# Fitting a nanobody to an acidic and aromatic surface

How do you cover a surface where carboxylates sit right beside aromatic rings? Burying a ring is usually favorable, but burying a charge means stripping away its water. That is the problem posed by this largely helical site on a eukaryotic initiation factor 4E family protein from Parabasalia.

Here is the target: MSIEKDGTLYREWTLWYLIPDRYTMKEAAWKDFLHPIADFDTIDKFWAAFNSIEKASLLPKGCRYYVFRKGILPLWEDHANISGHEVSIEHTIAKAKKPKVNDRWEDVLFSVIGESFPYSDKINGVEFTVRTETFKIGVWVSQTPYEVTNAISAELAKLIRWNTPVKVSEIKI

And here is our starting nanobody: EVQLVESGGGVVQPGGSLRLSCVASRITFSNHFIAWYRQTPGNQRDWLATIKNKDLTMYADSVKGRFTVSRDNAKNTVYLQMNSLRPEDTALYYCRDLSKGYWGQGTLVTVSS

This is the structural model for those sequences.
Amino acid sequence: MSIEKDGTLYREWTLWYLIPDRYTMKEAAWKDFLHPIADFDTIDKFWAAFNSIEKASLLPKGCRYYVFRKGILPLWEDHANISGHEVSIEHTIAKAKKPKVNDRWEDVLFSVIGESFPYSDKINGVEFTVRTETFKIGVWVSQTPYEVTNAISAELAKLIRWNTPVKVSEIKI
Amino acid sequence: EVQLVESGGGVVQPGGSLRLSCVASRITFSNHFIAWYRQTPGNQRDWLATIKNKDLTMYADSVKGRFTVSRDNAKNTVYLQMNSLRPEDTALYYCRDLSKGYWGQGTLVTVSS
């Protein structure tokens, strides 16, 4: 009997969540609020983990999900992230339909773990953040030329279709 | 209550083609991730392909290039086009709504040499 690797992803990923407690949190303790949920290297393990967690649009204000390559922390100071870029888009919570927000997050996430983005080898991970007034979806990109960042920005805009501009921010400590 | 029904299975010679269908009742497939799996006796179900829309598809390496997943939202149906079939493709084929966790009943494909 042979064992087929059907459903094996190109690489292993870690799903994280972050729940900051702003009343007791200090800046130096940010990483203490970052918690790994699961590692996955197959589509079945991904869906098992993803279906076990709360819908992204229902996270409390300030909370985040991250899906990053195994071995890269979703932190600015990780060597893979330093001098890279975050490519992000935001949608006003008051105008959002939460099921549609969840659909867009899933579309981006599926495209990242499925390696269907242009220059997918330059993508370190993806985040969903509930901000004070907006939902944010961000793609974290290693240090790359503008050509790479522009292509990723265009794909994110196409997937999301939130009538707001995509922002590109440099990741600096 | 909620049912996913696969059809289109049958007996085919190696190198042949089949098109499987998965029709949902009492739920709408629109905007859901729908997948195809297969299972041989004594083994776990193996994932084959996933679709959300024409631009969001993923395939297992063992079937990439031979199988194509597609959907028709007006008919609440997802398809699996299987080409260049091999004896090792003989299995019970299932669809699954990944977004909701529902499974179909399965349709048998036999590739006889």

Numbering runs sequentially along each chain, without an antibody scheme. Every structure and outcome here comes from computation, and none from an experiment.

At the outset, the binder's Phe33, Thr50, Leu56 and Met58 gather around the target's Phe110, while its Leu98 rests against the target's Trp47. We compare each mutant with the best design so far, which I call the reference.

## CDR1, CDR2 and the acidic helix

The predicted verdict on K52R: binding is greatly improved. In CDR2, Lys52 forms a salt bridge with the target's Asp107. Arginine keeps it, adds bridges to Asp103 and Glu106, and hydrogen-bonds to the Asp103 backbone, although the target's positive Arg104 remains close. The binder's Asn31 also gains a hydrogen bond to Asp103. The broad guanidinium group plausibly spans these acids better in this setting. This becomes the reference.

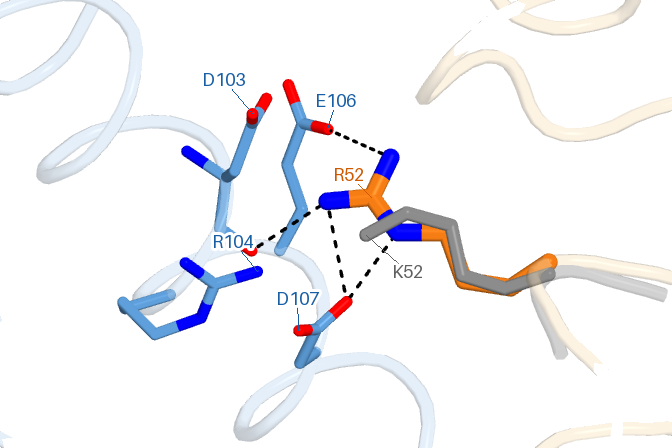
K52R, with the old side chain gray, the new one orange, and target residues Asp103, Arg104, Glu106 and Asp107 blue. Each close-up shows one of several predicted models, with close polar atoms joined by dashes; the text follows the consensus of the predictions, so the two can differ.

N31S/F33S probably impairs binding, the prediction says. Both swaps shorten CDR1 side chains. Position 31 loses its hydrogen bond to the target's Asp103, and position 33 lets go of Glu106 and Phe110 while still touching Trp47. Either loss could matter, and we keep neither swap.

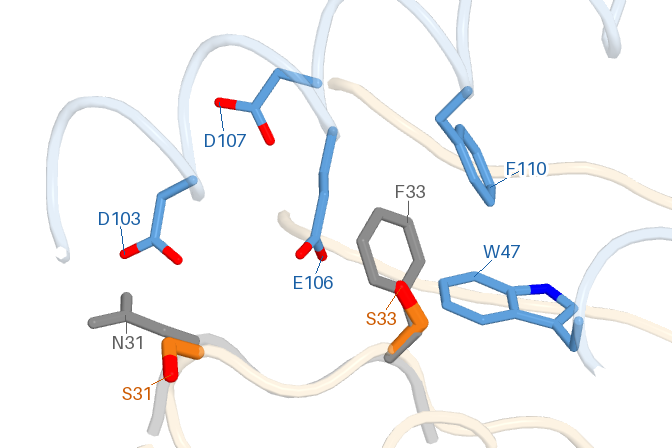
N31S/F33S beside target Trp47, Asp103, Glu106 and Phe110.

With N31F/R52K, the complex is expected to form far less readily. The swaps replace the amide that bonds to the target's Asp103 and the arginine that spans the acids. No reliable arrangement emerges, so we have no new contacts to read. Undoing our earlier gain is a likely cost, but phenylalanine may contribute.

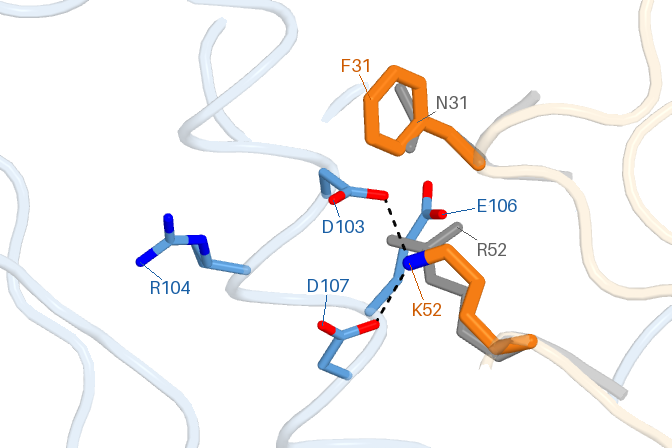
N31F/R52K near target Asp103, Glu106 and Asp107.

## Around the target's Glu106

For N31S/S99N, the computed verdict is better binding. Ser31 again gives up the hydrogen bond to the target's Asp103. In CDR3, Ser99 only grazes the target's Trp47 and Asn51, whereas the longer Asn99 hydrogen-bonds to Glu106. The binder's framework Asp61 also picks up the target's Ser2 and the backbone of Ile3. We carry both swaps forward, though this comparison alone cannot divide the credit.

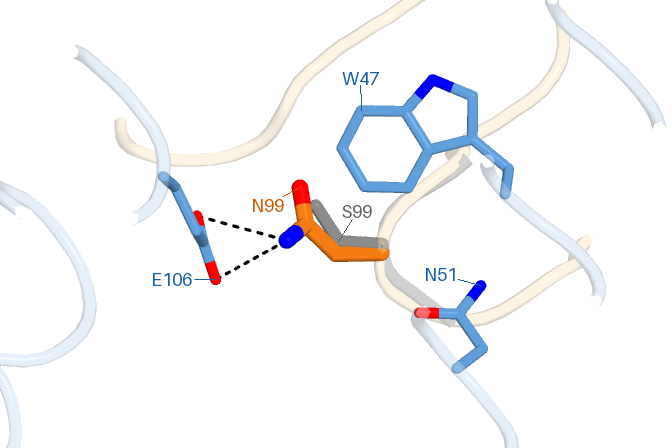
S99N with target Trp47, Asn51 and Glu106.

F33S, now by itself, is predicted to improve binding. Serine gives up the ring's contact with the target's Phe110, stays against Trp47 and hydrogen-bonds to Glu106. The binder's Arg52 leaves the target's Asp103 and Arg104 to settle against Glu106, Asp107 and Phe110. This is our new reference.

Notice that it differs from the earlier N31S/F33S mutant only by Asn99. I infer that a small polar residue at 33 pays off when that asparagine helps satisfy the target's Glu106.

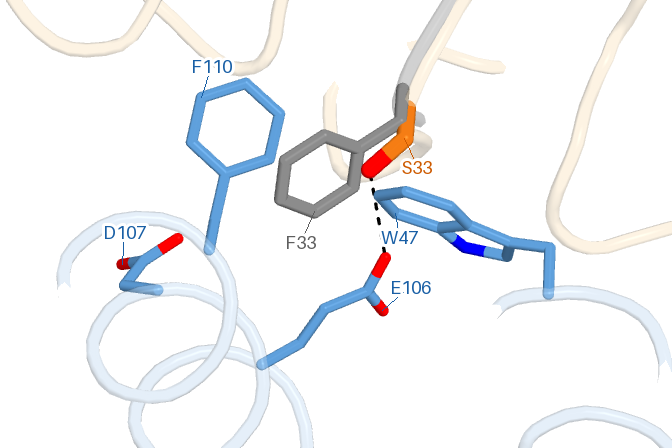
F33S among target Trp47, Glu106, Asp107 and Phe110.

## CDR2 and its neighboring loops

If the binder takes R52A/Y59Q, the modelled complex forms much less readily. Alanine cannot replace arginine's salt bridges to the target's Glu106 and Asp107, and the binder finds no dependable placement. Tyr59, also in CDR2, has no lasting target contact in the reference. I therefore suspect the lost charge, without ruling out a structural role for the tyrosine.

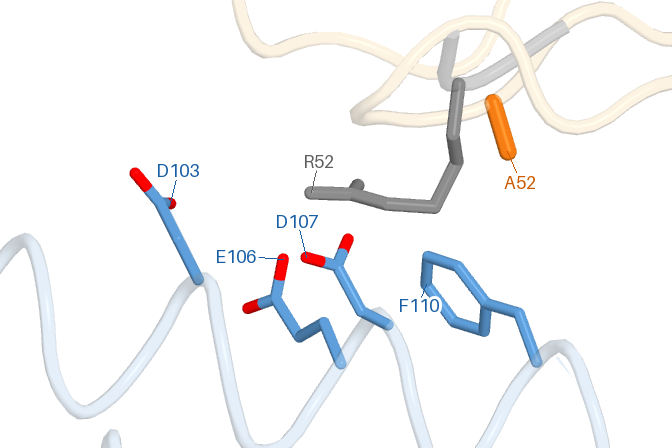
R52A beside target Glu106, Asp107 and Phe110.

On T57V, the verdict is weaker predicted binding. This CDR2 swap trades a hydroxyl for a methyl, and either residue merely brushes the target's Phe110. Elsewhere, the binder's Ser33 loses its bond to Glu106 and its Arg52 packs less against Asp107, while its Asn99 gains contact with the target's Trp47. The effect seems indirect, and the contacts offer no clear cause.

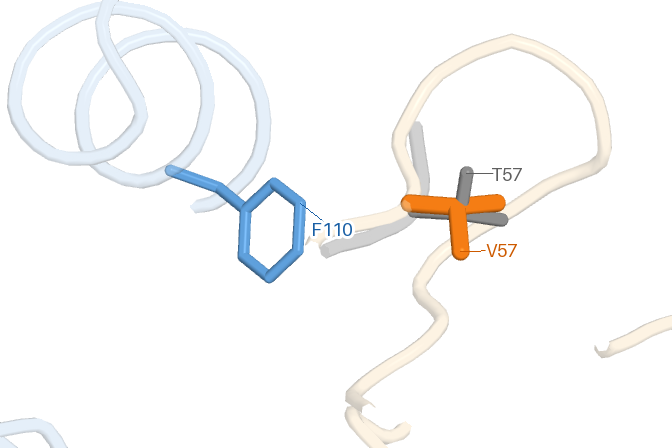
T57V next to target Phe110.

R52H/L98H probably impairs binding severely, by this calculation. In the reference, Arg52 holds the acidic helix, while CDR3's Leu98 meets the target's Trp47 and Asn51. The mutant docks differently. Its His52 lies against the target's Tyr17, Ile19, Pro20 and Pro60, and its His98 touches the target's Ile19 and Phe33 and hydrogen-bonds with Asp21 and the Arg22 backbone. I read these new contacts as a sign that the original fit has been lost.

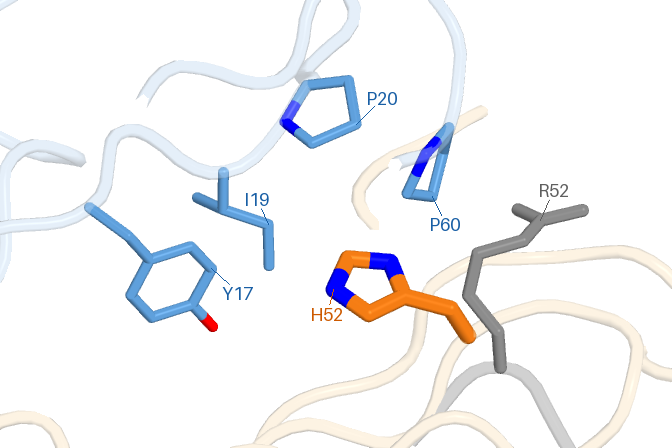
R52H near target Tyr17, Ile19, Pro20 and Pro60, with the old binder laid onto the new pose.

Give the binder R52I, and the complex is expected to form far less readily. No trustworthy docking remains. Isoleucine might in principle pack against the target's Phe110, as arginine does, but it offers Glu106 and Asp107 nothing. Hydrophobic bulk alone seems insufficient.

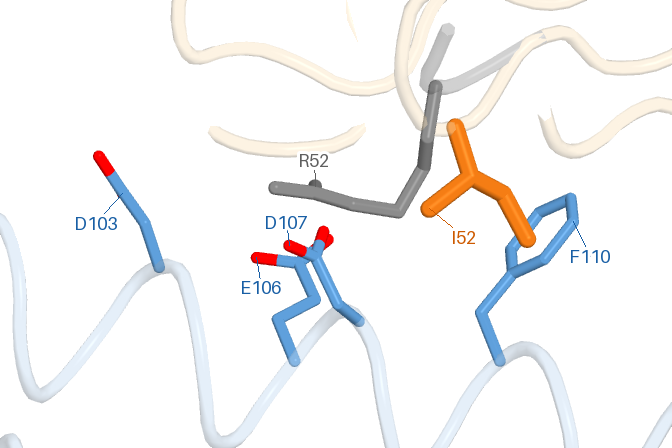
R52I laid onto the earlier design's pose, beside target Glu106, Asp107 and Phe110.

The computed verdict for R52H/M58W: binding is much worse. The mutant has no convincing placement. Histidine is shorter than arginine and mostly neutral, and tryptophan may crowd the spot where CDR2's Met58 fits against the target's Ile43, Phe110 and Gly114. We cannot separate the two effects here.

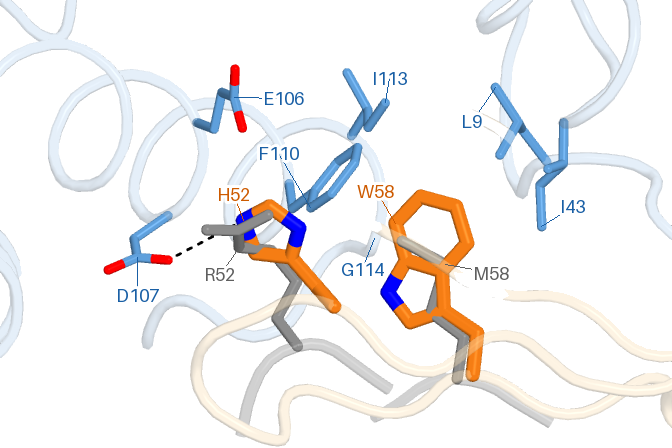
R52H/M58W with target Ile43, Glu106, Asp107, Phe110 and Gly114.

N99Q is predicted to weaken binding sharply. Glutamine, just one methylene longer, still hydrogen-bonds to the target's Glu106 and adds packing against Trp47. The binder's Arg52 regains Asp103, while its Ser33 loses the bond to Glu106. Perhaps the extra length disturbs this polar cluster, but the contacts do not explain so large a drop.

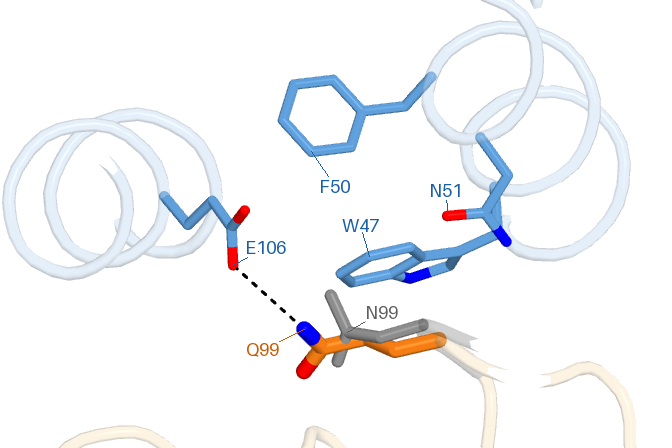
N99Q among target Trp47, Phe50, Asn51 and Glu106.

After R52L/L56I, the complex should form far less readily, according to the prediction. Its geometry is too uncertain to interpret. Leucine removes the charge at 52, while isoleucine moves the branch point of a CDR2 side chain that normally touches the target's Asp107, Phe110 and Leu159. Lost salt bridges could suffice, so L56I remains unjudged.

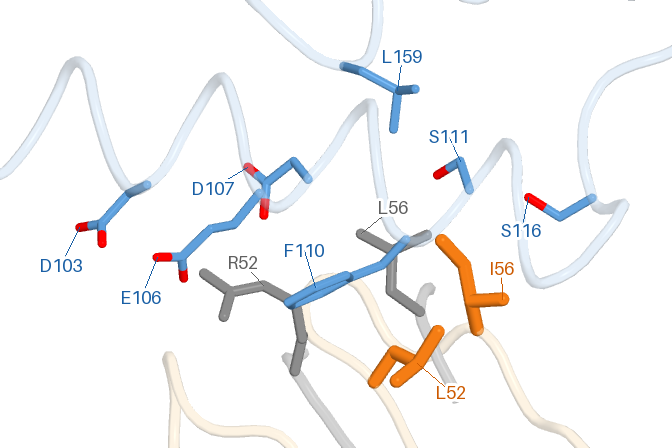
R52L/L56I near target Glu106, Asp107, Phe110 and Leu159.

For R52K alone, the verdict is roughly steady predicted binding. Arginine bridges to the target's Glu106 and Asp107; lysine bridges to Asp103 and Asp107 and still lies against Glu106 and Phe110. The binder's Ser33 loses its bond to Glu106, but its Leu98 and Asn99 gain packing on the target's Ile43 and Trp47, respectively.

Recall how much arginine helps the starting design. With the neighboring loops changed, either long cation apparently serves. The reference keeps arginine.

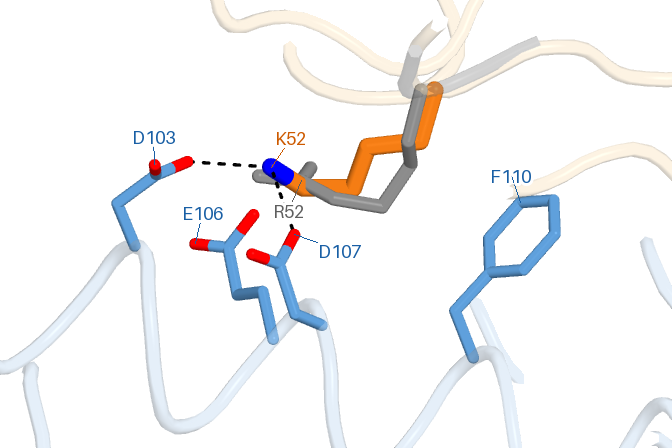
R52K beside target Asp103, Glu106, Asp107 and Phe110.

S33K is expected to impair binding greatly. A cation near the target's Glu106 sounds attractive, yet serine's fit against Trp47 and Glu106 gives way to no credible complex. Size alone is an unlikely reason, since phenylalanine fits here earlier. Another positive charge close to the binder's Arg52 may be the trouble.

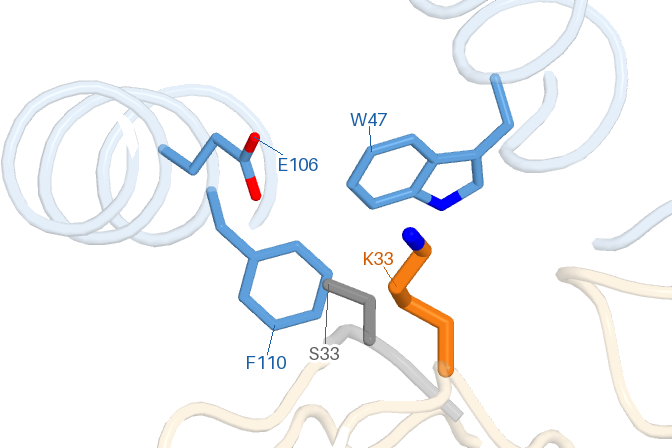
S33K with target Trp47, Glu106 and Phe110.

If the binder undergoes R52H alone, the modelled complex forms far less readily. Again the binder cannot be placed with confidence, so histidine is damaging without any companion swap. It presumably lacks the reach and charge to pair with the target's Glu106 and Asp107.

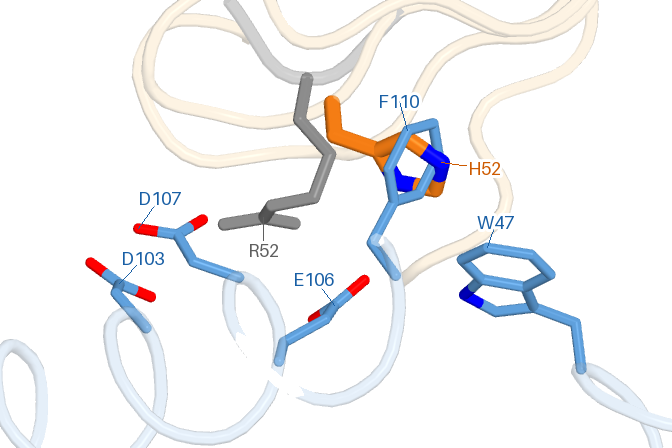
R52H laid onto the earlier design's pose, near target Glu106, Asp107 and Phe110.

## CDR3 and the target's Trp47

The predicted verdict on L98M/G101N: binding is improved. Like leucine, Met98 rests on the target's Trp47 and makes a backbone hydrogen bond to Asn51. Position 101, also in CDR3, has no persistent target contact before or after. The binder's Arg52 regains the Asp103 backbone and its Asn99 packs against the target's Trp47, while its Tyr37 loses packing on Asp44. The loop may settle more comfortably, but neither swap can claim the gain alone. We keep both.

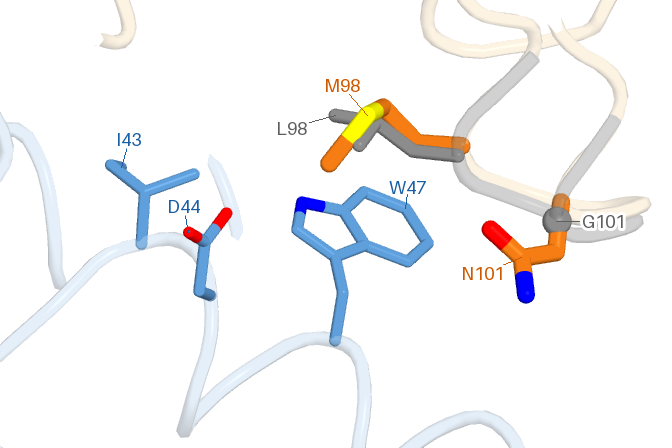
L98M/G101N near target Ile43, Asp44 and Trp47.

## The whole interface

Our best design carries N31S/F33S/K52R/L98M/S99N/G101N. Its interface is confidently modelled, and its predicted binding is far better than at the start.

Here is its sequence: EVQLVESGGGVVQPGGSLRLSCVASRITFSSHSIAWYRQTPGNQRDWLATIRNKDLTMYADSVKGRFTVSRDNAKNTVYLQMNSLRPEDTALYYCRDMNKNYWGQGTLVTVSS

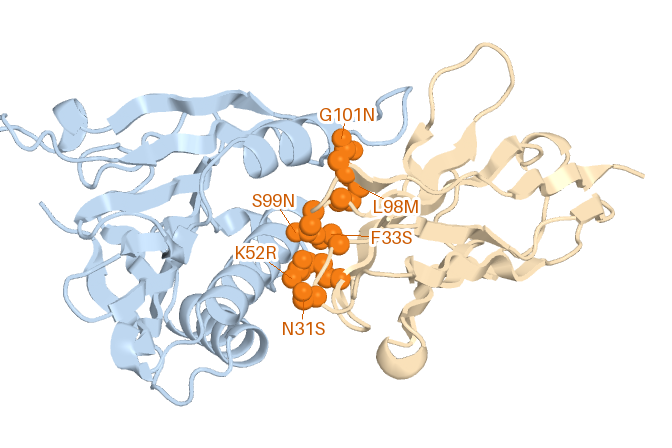
The final complex, with the target pale blue, the binder pale orange and side chains that differ from the start as orange spheres.

So what does this target want? Above all, the predictions favor a long cation at binder position 52, facing the target's Asp103, Glu106 and Asp107. Arginine is the dependable choice, and lysine matches it in one setting. They also favor asparagine at 99, bonded to Glu106, and serine at 33 once that asparagine is present, although the serine's own hydrogen bond is absent from the final model.

Around that polar center, the favored design keeps Thr50, Leu56 and Met58 against the target's Phe110, and Met98, introduced together with Asn101, against its Trp47. The binder's Tyr37 and Arg96 engage Asp44, and its Ser62 and Lys64 bond to Asp6 and Tyr10, though no mutant tests those positions.

The predictions argue against hydrophobic or mostly neutral residues at 52, lysine at 33, glutamine at 99 and, less strongly, valine at 57. They favor covering the rings with nonpolar side chains while giving the acids partners of suitable charge and reach.